Biochemist: The target is a thioesterase domain-containing protein from Mycolicibacterium mucogenicum: MASSTLAIEVLQQRYDDAVTATNGLGIAARLLEFSPGRLTVTASLDRFVRPGGTIPGPVQVTLVDGLSWLLLVAHMPEGADAYTTDMSVQFLRAVPLGEVTATLVIERLGSSRAVVTTVIAPLQDPDHAIAHLVLGFALRGNRPSS

The starting minibinder, our first template, is: SEPMVSLRFHFAAELEETYQEFKTAAERLLEESGGKGVTVRLEELPNGDRIISIVMTLRLSFLFRRDMWEAIQ

Predicted complex (target, then binder):
Amino acid sequence: MASSTLAIEVLQQRYDDAVTATNGLGIAARLLEFSPGRLTVTASLDRFVRPGGTIPGPVQVTLVDGLSWLLLVAHMPEGADAYTTDMSVQFLRAVPLGEVTATLVIERLGSSRAVVTTVIAPLQDPDHAIAHLVLGFALRGNRPSS
Amino acid sequence: SEPMVSLRFHFAAELEETYQEFKTAAERLLEESGGKGVTVRLEELPNGDRIISIVMTLRLSFLFRRDMWEAIQ
């Protein structure tokens, strides 16, 4: 896989634009590191905390779905897109207050299908993963021979 | 062919609230769809972990709807 070497600031702007366009379902994140097939971000999910002190699990899925899309389209021709078709999620631990990291890896990027894996962990406690996610995508407009 | 989304959520046994959130969303989706284009399976493993499997011909956003976000805030 030949990877794009987009400046992380450009990728951040694309993500911010996508979040704005999601009609209230997007979750803001700060991109920490971008390299071929890999994206690390940080986000605070504290604004979603319930009165009982827990952060809802669906917020994690929403964050990762949007970031997986961003990572994939960054490796595809302009105008290409990706649509989530399946996911397998392991919820391991409750989401703590404060920042979490999400580390995304493209495991496969073919002409019609892609797979992205993610580990979510507390920023201050990276060895205690909160969740592991595997997302599968159908691709549109990727190169036929890639 | 109709688009199909296949979801599998696996919850550590102690994550009762997280499990109930997804179970409620899945049950609401199943009820509102009248069972058309949505299949939900609930499973409890011997160690107390639980699994929710959903196969649907609806977009992912139908599971995580706007009113869920508003109720959380």

Where do they meet?

Structural biologist: The binder's first strand pairs with the target's strand from Thr85 to Phe91, while its helices cover the patch around target Pro58 and Val61. All structures and binding outcomes here are computed, not measured.

Biochemist: The first round mutates binder leucine 7 to lysine, phenylalanine 11 to leucine, glutamate 14 to serine and glutamate 17 to arginine. Better or worse than the template?

Structural biologist: Far worse, by prediction, with no reliable pose. In the template, Leu7, Phe11 and Glu17 touch target Met87, Phe91 and Thr54 respectively, so several contacts are at risk together.

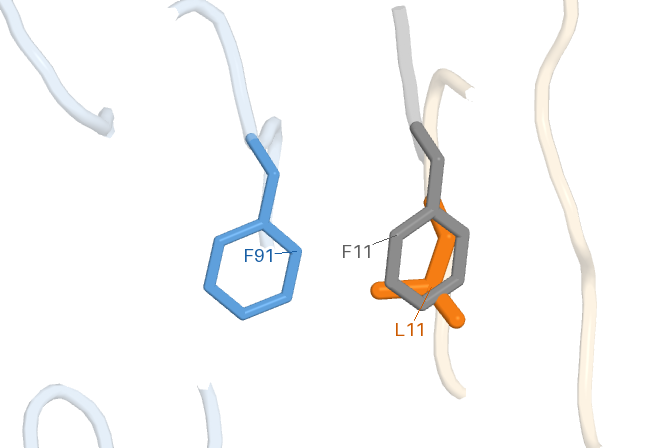
Phenylalanine 11 to leucine, overlaid near target Phe91, with the old side chain gray, the new orange and the target blue. These views use one predicted model apiece and draw its polar contacts as dashes; the text goes by what most predictions agree on, which may be fewer bonds.

Biochemist: Do leucine 7 to alanine, phenylalanine 11 to leucine, leucine 15 to serine and glutamate 21 to lysine compromise binding?

Structural biologist: Yes, predicted binding suffers badly, and placement is uncertain. Binder Leu15 normally nestles against target residues Phe91 through Ala94, which a small serine probably cannot cover.

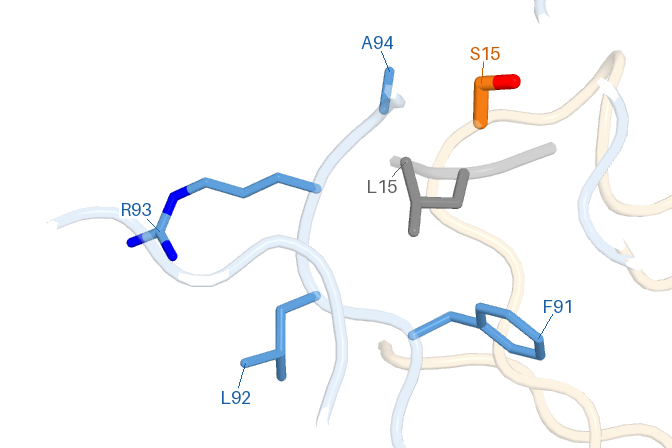
Leucine 15 to serine, overlaid near target Phe91 through Ala94.

Biochemist: Rate leucine 7 to phenylalanine, leucine 15 to isoleucine, phenylalanine 22 to glutamine and tryptophan 69 to phenylalanine: helps, hurts or neutral?

Structural biologist: About neutral, as modelled. Binder position 22 keeps target Pro58 but loses Gly57, Val61 and Phe91. Binder Phe7 may compensate, reaching target Thr84 and Asp86 besides Met87. The template stays.

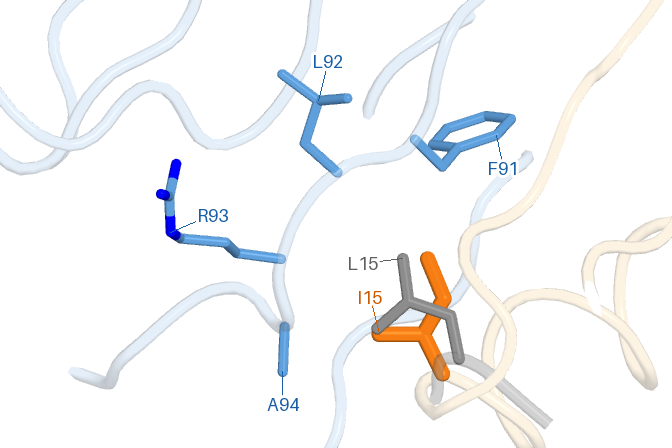
Leucine 15 to isoleucine beside target Phe91 through Ala94.

Biochemist: Are valine 5 to asparagine, phenylalanine 11 to leucine, phenylalanine 64 to isoleucine and tryptophan 69 to tyrosine worth pursuing?

Structural biologist: No, predicted binding is worse. Binder Leu11 still touches target Phe91, but position 64 loses target Pro58 and Val61. Binder Tyr69 trades target Val59 and Thr62 for a hydrogen bond to Gly24's backbone, perhaps a poor exchange.

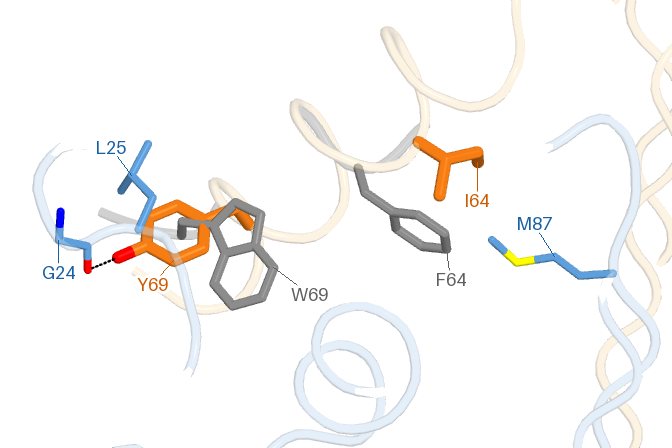
Tryptophan 69 to tyrosine and phenylalanine 64 to isoleucine, with target Gly24, Leu25 and Met87.

Biochemist: Is binding gained or reduced with valine 5 to alanine, arginine 8 to tyrosine and phenylalanine 9 to methionine?

Structural biologist: Greatly reduced in the prediction, without a dependable structure. Flexible methionine may poorly replace binder Phe9's ring against target Met87, Val89 and Phe91.

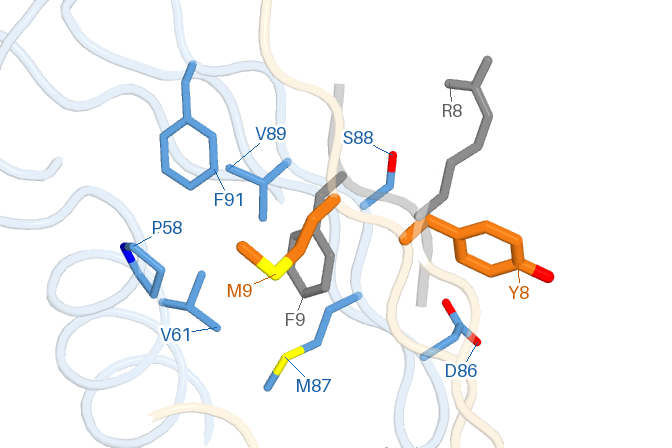
Arginine 8 to tyrosine and phenylalanine 9 to methionine near target Met87, Val89 and Phe91.

Biochemist: Better or worse with valine 5 to isoleucine, phenylalanine 22 to proline and phenylalanine 64 to leucine?

Structural biologist: Far worse, as computed, and the pose is unresolved. Proline removes a ring touching target Pro58, Val61 and Phe91, and probably disrupts the binder's first helix.

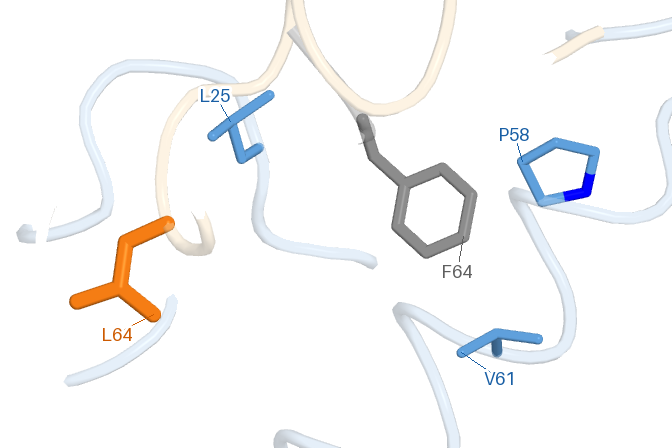
Phenylalanine 64 to leucine, overlaid near target Leu25, Pro58 and Val61.

Biochemist: Do phenylalanine 9 to tyrosine, phenylalanine 11 to tyrosine, glutamate 21 to glutamine and arginine 66 to tryptophan compromise binding?

Structural biologist: Yes, severely, according to the model, which finds no convincing fit. Both original rings meet target Phe91, where burying added hydroxyls could be costly.

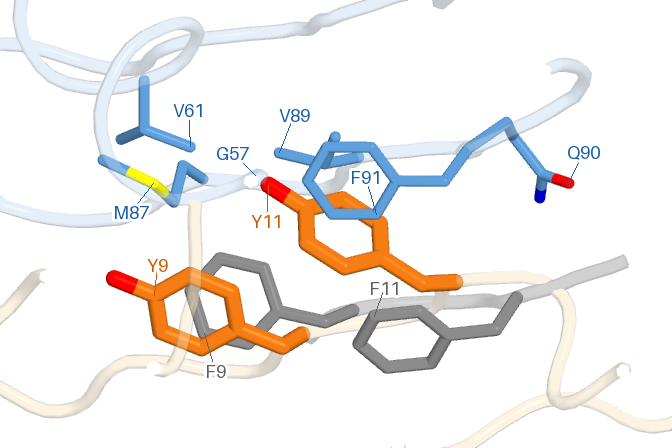
Phenylalanines 9 and 11 to tyrosine, overlaid near target Met87, Val89 and Phe91.

Biochemist: Rate glutamate 21 to arginine, phenylalanine 64 to leucine and glutamine 73 to asparagine.

Structural biologist: They hurt predicted binding. Binder position 21 loses its hydrogen bond to target Gly57's backbone and brings positive charge near target Arg50, suggesting repulsion. Binder Leu64 makes no lasting contact.

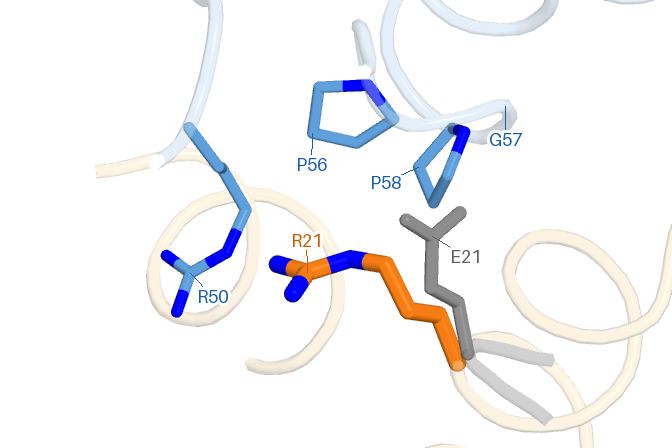
Glutamate 21 to arginine beside target Arg50, Pro56 and Gly57.

Biochemist: Are serine 6 to asparagine, phenylalanine 11 to methionine and phenylalanine 22 to aspartate worth pursuing?

Structural biologist: No, expected binding is much weaker, with no trustworthy pose. Aspartate would bring charge to the nonpolar patch at target Pro58, Val61 and Phe91, a plausible penalty.

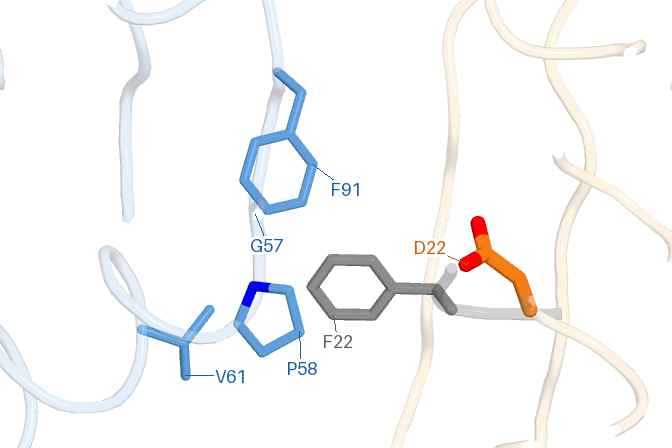
Phenylalanine 22 to aspartate, overlaid near target Pro58, Val61 and Phe91.

Biochemist: Is binding gained or reduced with serine 6 to glutamine, glutamate 21 to methionine and phenylalanine 22 to serine?

Structural biologist: Sharply reduced, by prediction. The geometry is uncertain, but methionine cannot reproduce the hydrogen bond to target Gly57, and serine offers little to replace the ring.

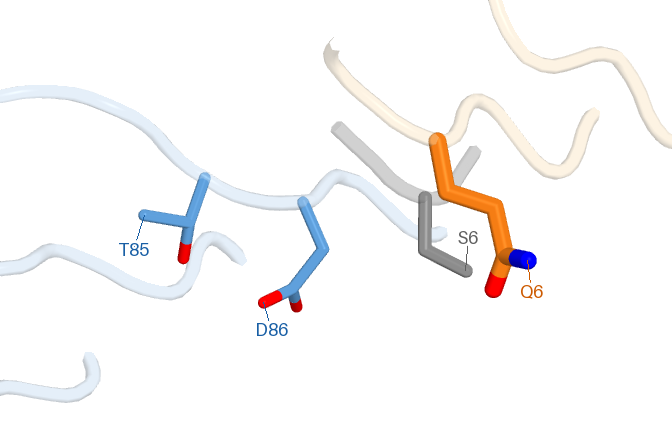
Serine 6 to glutamine beside target Thr85 and Asp86.

Biochemist: Better or worse with leucine 7 to valine, glutamate 14 to serine and leucine 15 to arginine?

Structural biologist: Much worse in the model, with no settled placement. Binder Arg15 would replace a nonpolar contact with positive charge beside target Arg93, which may contribute.

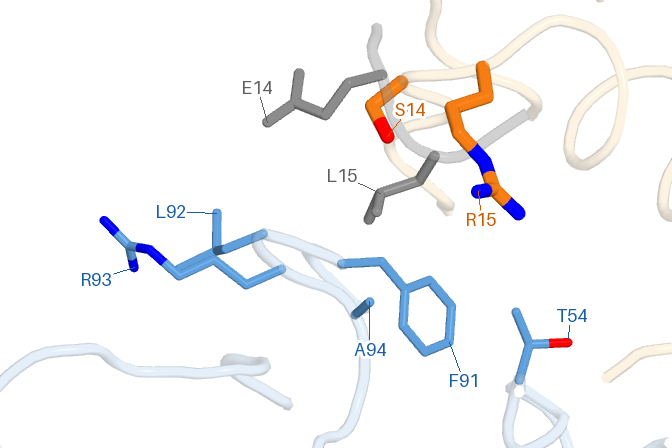
Leucine 15 to arginine and glutamate 14 to serine, overlaid near target Phe91 through Ala94.

Biochemist: Do serine 6 to histidine, glutamate 21 to glutamine and arginine 28 to lysine compromise binding?

Structural biologist: No, they strengthen predicted binding, and this becomes the template. Binder His6 preserves the backbone pairing, and Lys28 makes no steady contact. Binder Gln21 keeps target Pro56 and Gly57 and adds Pro58, though no mutation can be credited alone. Binder Arg65 gains a hydrogen bond to target Thr84 and a salt bridge to Asp65, but that bridge also appears in rounds without improvement.

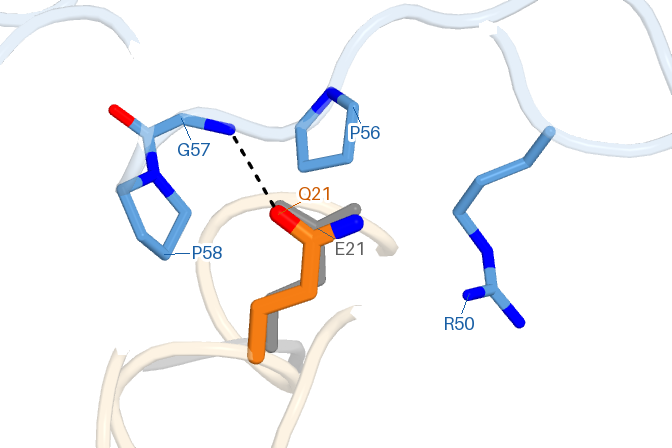
Glutamate 21 to glutamine beside target Pro56, Gly57 and Pro58.

Biochemist: On that template, rate valine 5 to threonine, phenylalanine 9 to glutamine and isoleucine 72 to valine.

Structural biologist: They hurt greatly, as predicted, leaving the pose doubtful. Polar glutamine probably suits target Val89 and Phe91 poorly, and valine shortens a side chain touching target Pro56, Pro58 and Val59.

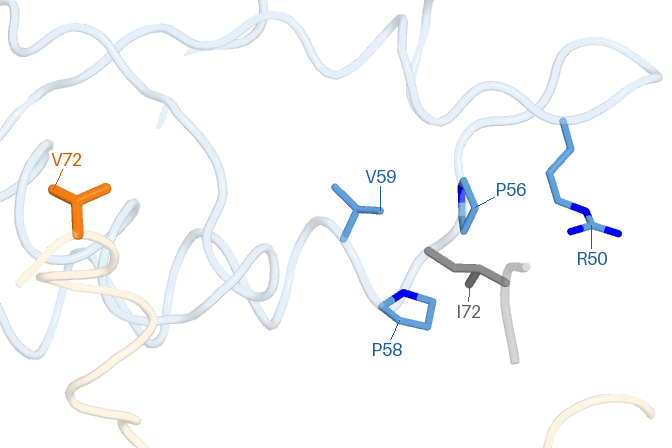
Isoleucine 72 to valine, overlaid near target Pro56, Pro58 and Val59.

Biochemist: Are leucine 7 to methionine, alanine 12 to valine and isoleucine 72 to arginine worth pursuing?

Structural biologist: Not for predicted binding, which is about unchanged, so the template stays. Binder Met7 and Val12 preserve their contacts. Binder Arg72 leaves the patch around target Pro58 and approaches target Arg47; the contacts don't explain why that is tolerated.

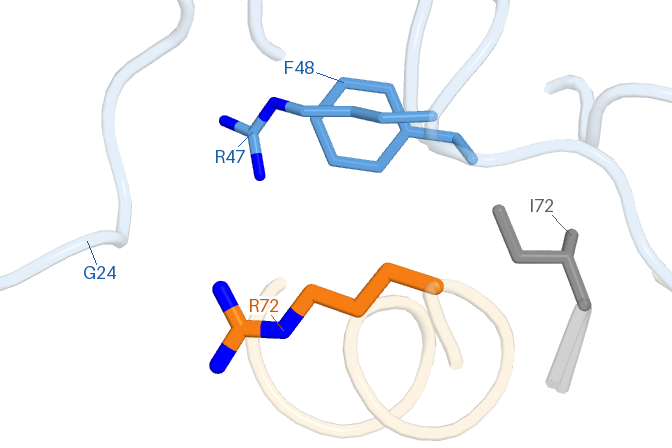
Isoleucine 72 to arginine near target Arg47 and Phe48.

Biochemist: Is binding gained or reduced with histidine 10 to arginine, threonine 24 to serine, leucine 42 to glutamate and alanine 71 to serine?

Structural biologist: Gained, by prediction, and all four enter the template. Binder Arg10, like histidine, pairs through its backbone with target Val89 and Phe91 and rests against Gln90. The others make no steady target contact, leaving the gain unexplained.

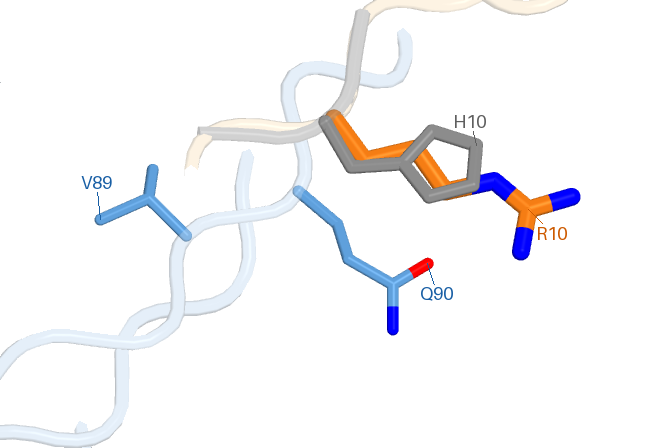
Histidine 10 to arginine beside target Val89 and Gln90.

Biochemist: Better or worse with glutamate 14 to valine, glutamate 16 to aspartate and glutamate 32 to arginine?

Structural biologist: Far worse, as computed, with no clear pose. Contacts hardly explain it: of these, only binder Glu14 even grazes the target, at Leu92. The binder's own loop or helix might be disturbed.

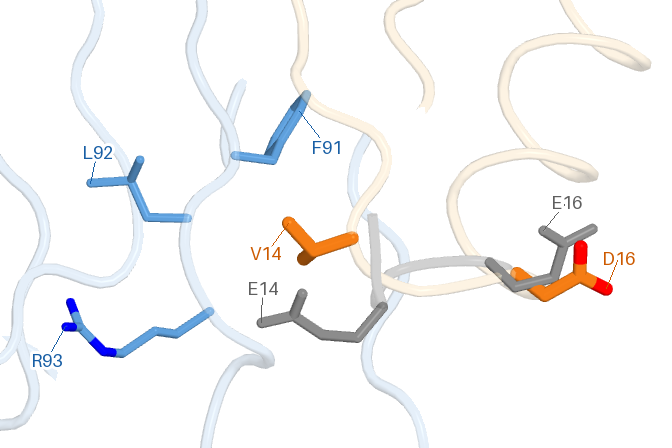
Glutamate 14 to valine and glutamate 16 to aspartate, overlaid near target Phe91 through Arg93.

Biochemist: Do arginine 10 to glutamine, phenylalanine 11 to tryptophan and glutamate 17 to phenylalanine compromise binding?

Structural biologist: Yes, predicted binding falls steeply, without a reliable complex. Phenylalanine cannot keep glutamate's hydrogen bond to target Thr54, and tryptophan may crowd target Phe91.

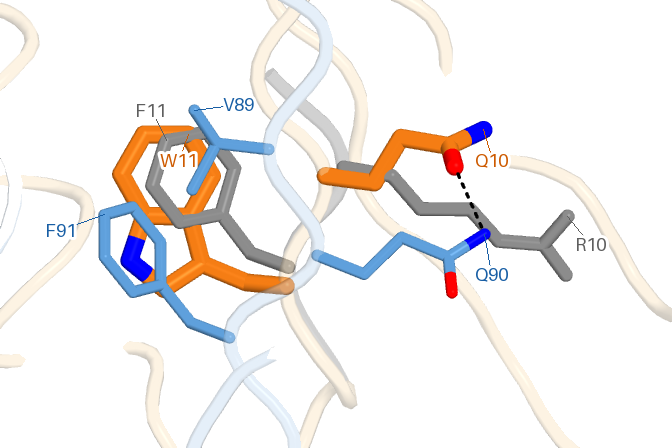
Arginine 10 to glutamine and phenylalanine 11 to tryptophan near target Val89 through Phe91.

Biochemist: Rate methionine 4 to tryptophan, arginine 8 to alanine, leucine 15 to glutamine and arginine 65 to valine.

Structural biologist: They hurt modelled binding badly, although binder Ala8 retains the backbone pairing. Binder Gln15 loses target Phe91 and Ala94, and position 65 loses its light touch on target Asp65 and Thr84. Either could contribute.

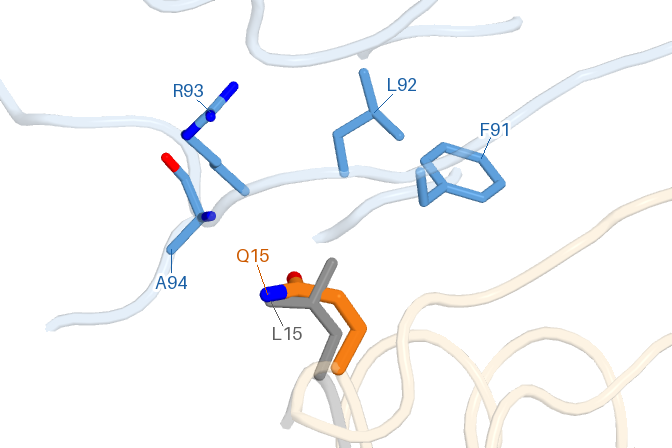
Leucine 15 to glutamine beside target Phe91 through Ala94.

Biochemist: Are histidine 6 to proline, leucine 7 to asparagine, methionine 68 to isoleucine and isoleucine 72 to tyrosine worth pursuing?

Structural biologist: No, predicted binding is far worse. Binder Pro6, lacking an amide hydrogen, loses the pairing with target Thr85 and Met87, although binder Asn7 hydrogen-bonds to the latter's backbone. Binder positions 68 and 72 both leave target Pro58.

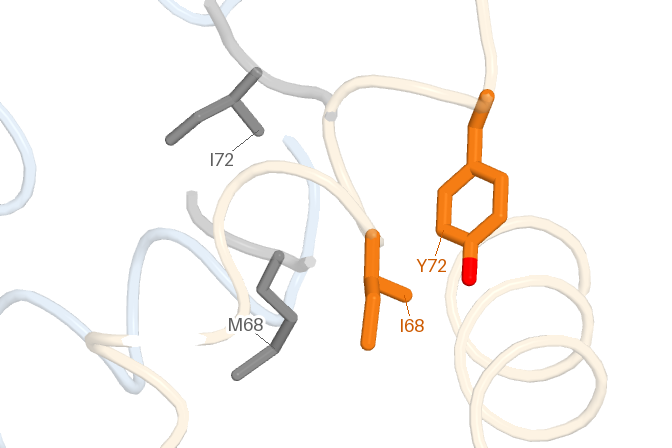
Isoleucine 72 to tyrosine and methionine 68 to isoleucine, with no target residue close enough to draw.

Biochemist: Which design comes out best overall?

Structural biologist: The predictions favor the one combining the mutations of rounds twelve and fifteen: SEPMVHLRFRFAAELEETYQQFKSAAEKLLEESGGKGVTVREEELPNGDRIISIVMTLRLSFLFRRDMWESIQ

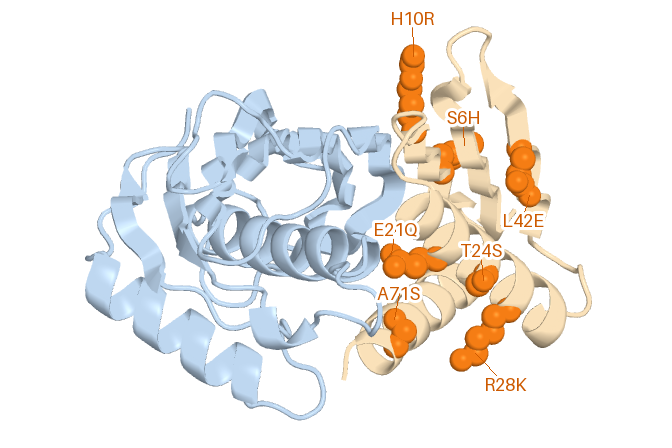
The final complex, with the target pale blue, the binder pale orange and side chains changed from the start as orange spheres.

Biochemist: So what does this target want from a binder?

Structural biologist: With mutations always grouped, the lessons are inferences. The predictions favor backbone pairing through binder positions 6, 8, 10 and 12, where side chains can vary. They favor a sizeable nonpolar residue at binder position 7 against target Met87, and binder Phe9, Phe11 and leucine or isoleucine at 15 around target Phe91.

On the helices, they favor hydrogen bonds from binder Glu17 and Gln21 to target Thr54 and Gly57, with binder Phe22, Met68, Trp69 and Ile72 covering nearby surface, although glutamine at 22, phenylalanine at 69 and arginine at 72 are tolerated in some combinations. They disfavor proline at binder positions 6 and 22, polar replacements at 7, 9 and 15, and positive charge at 21.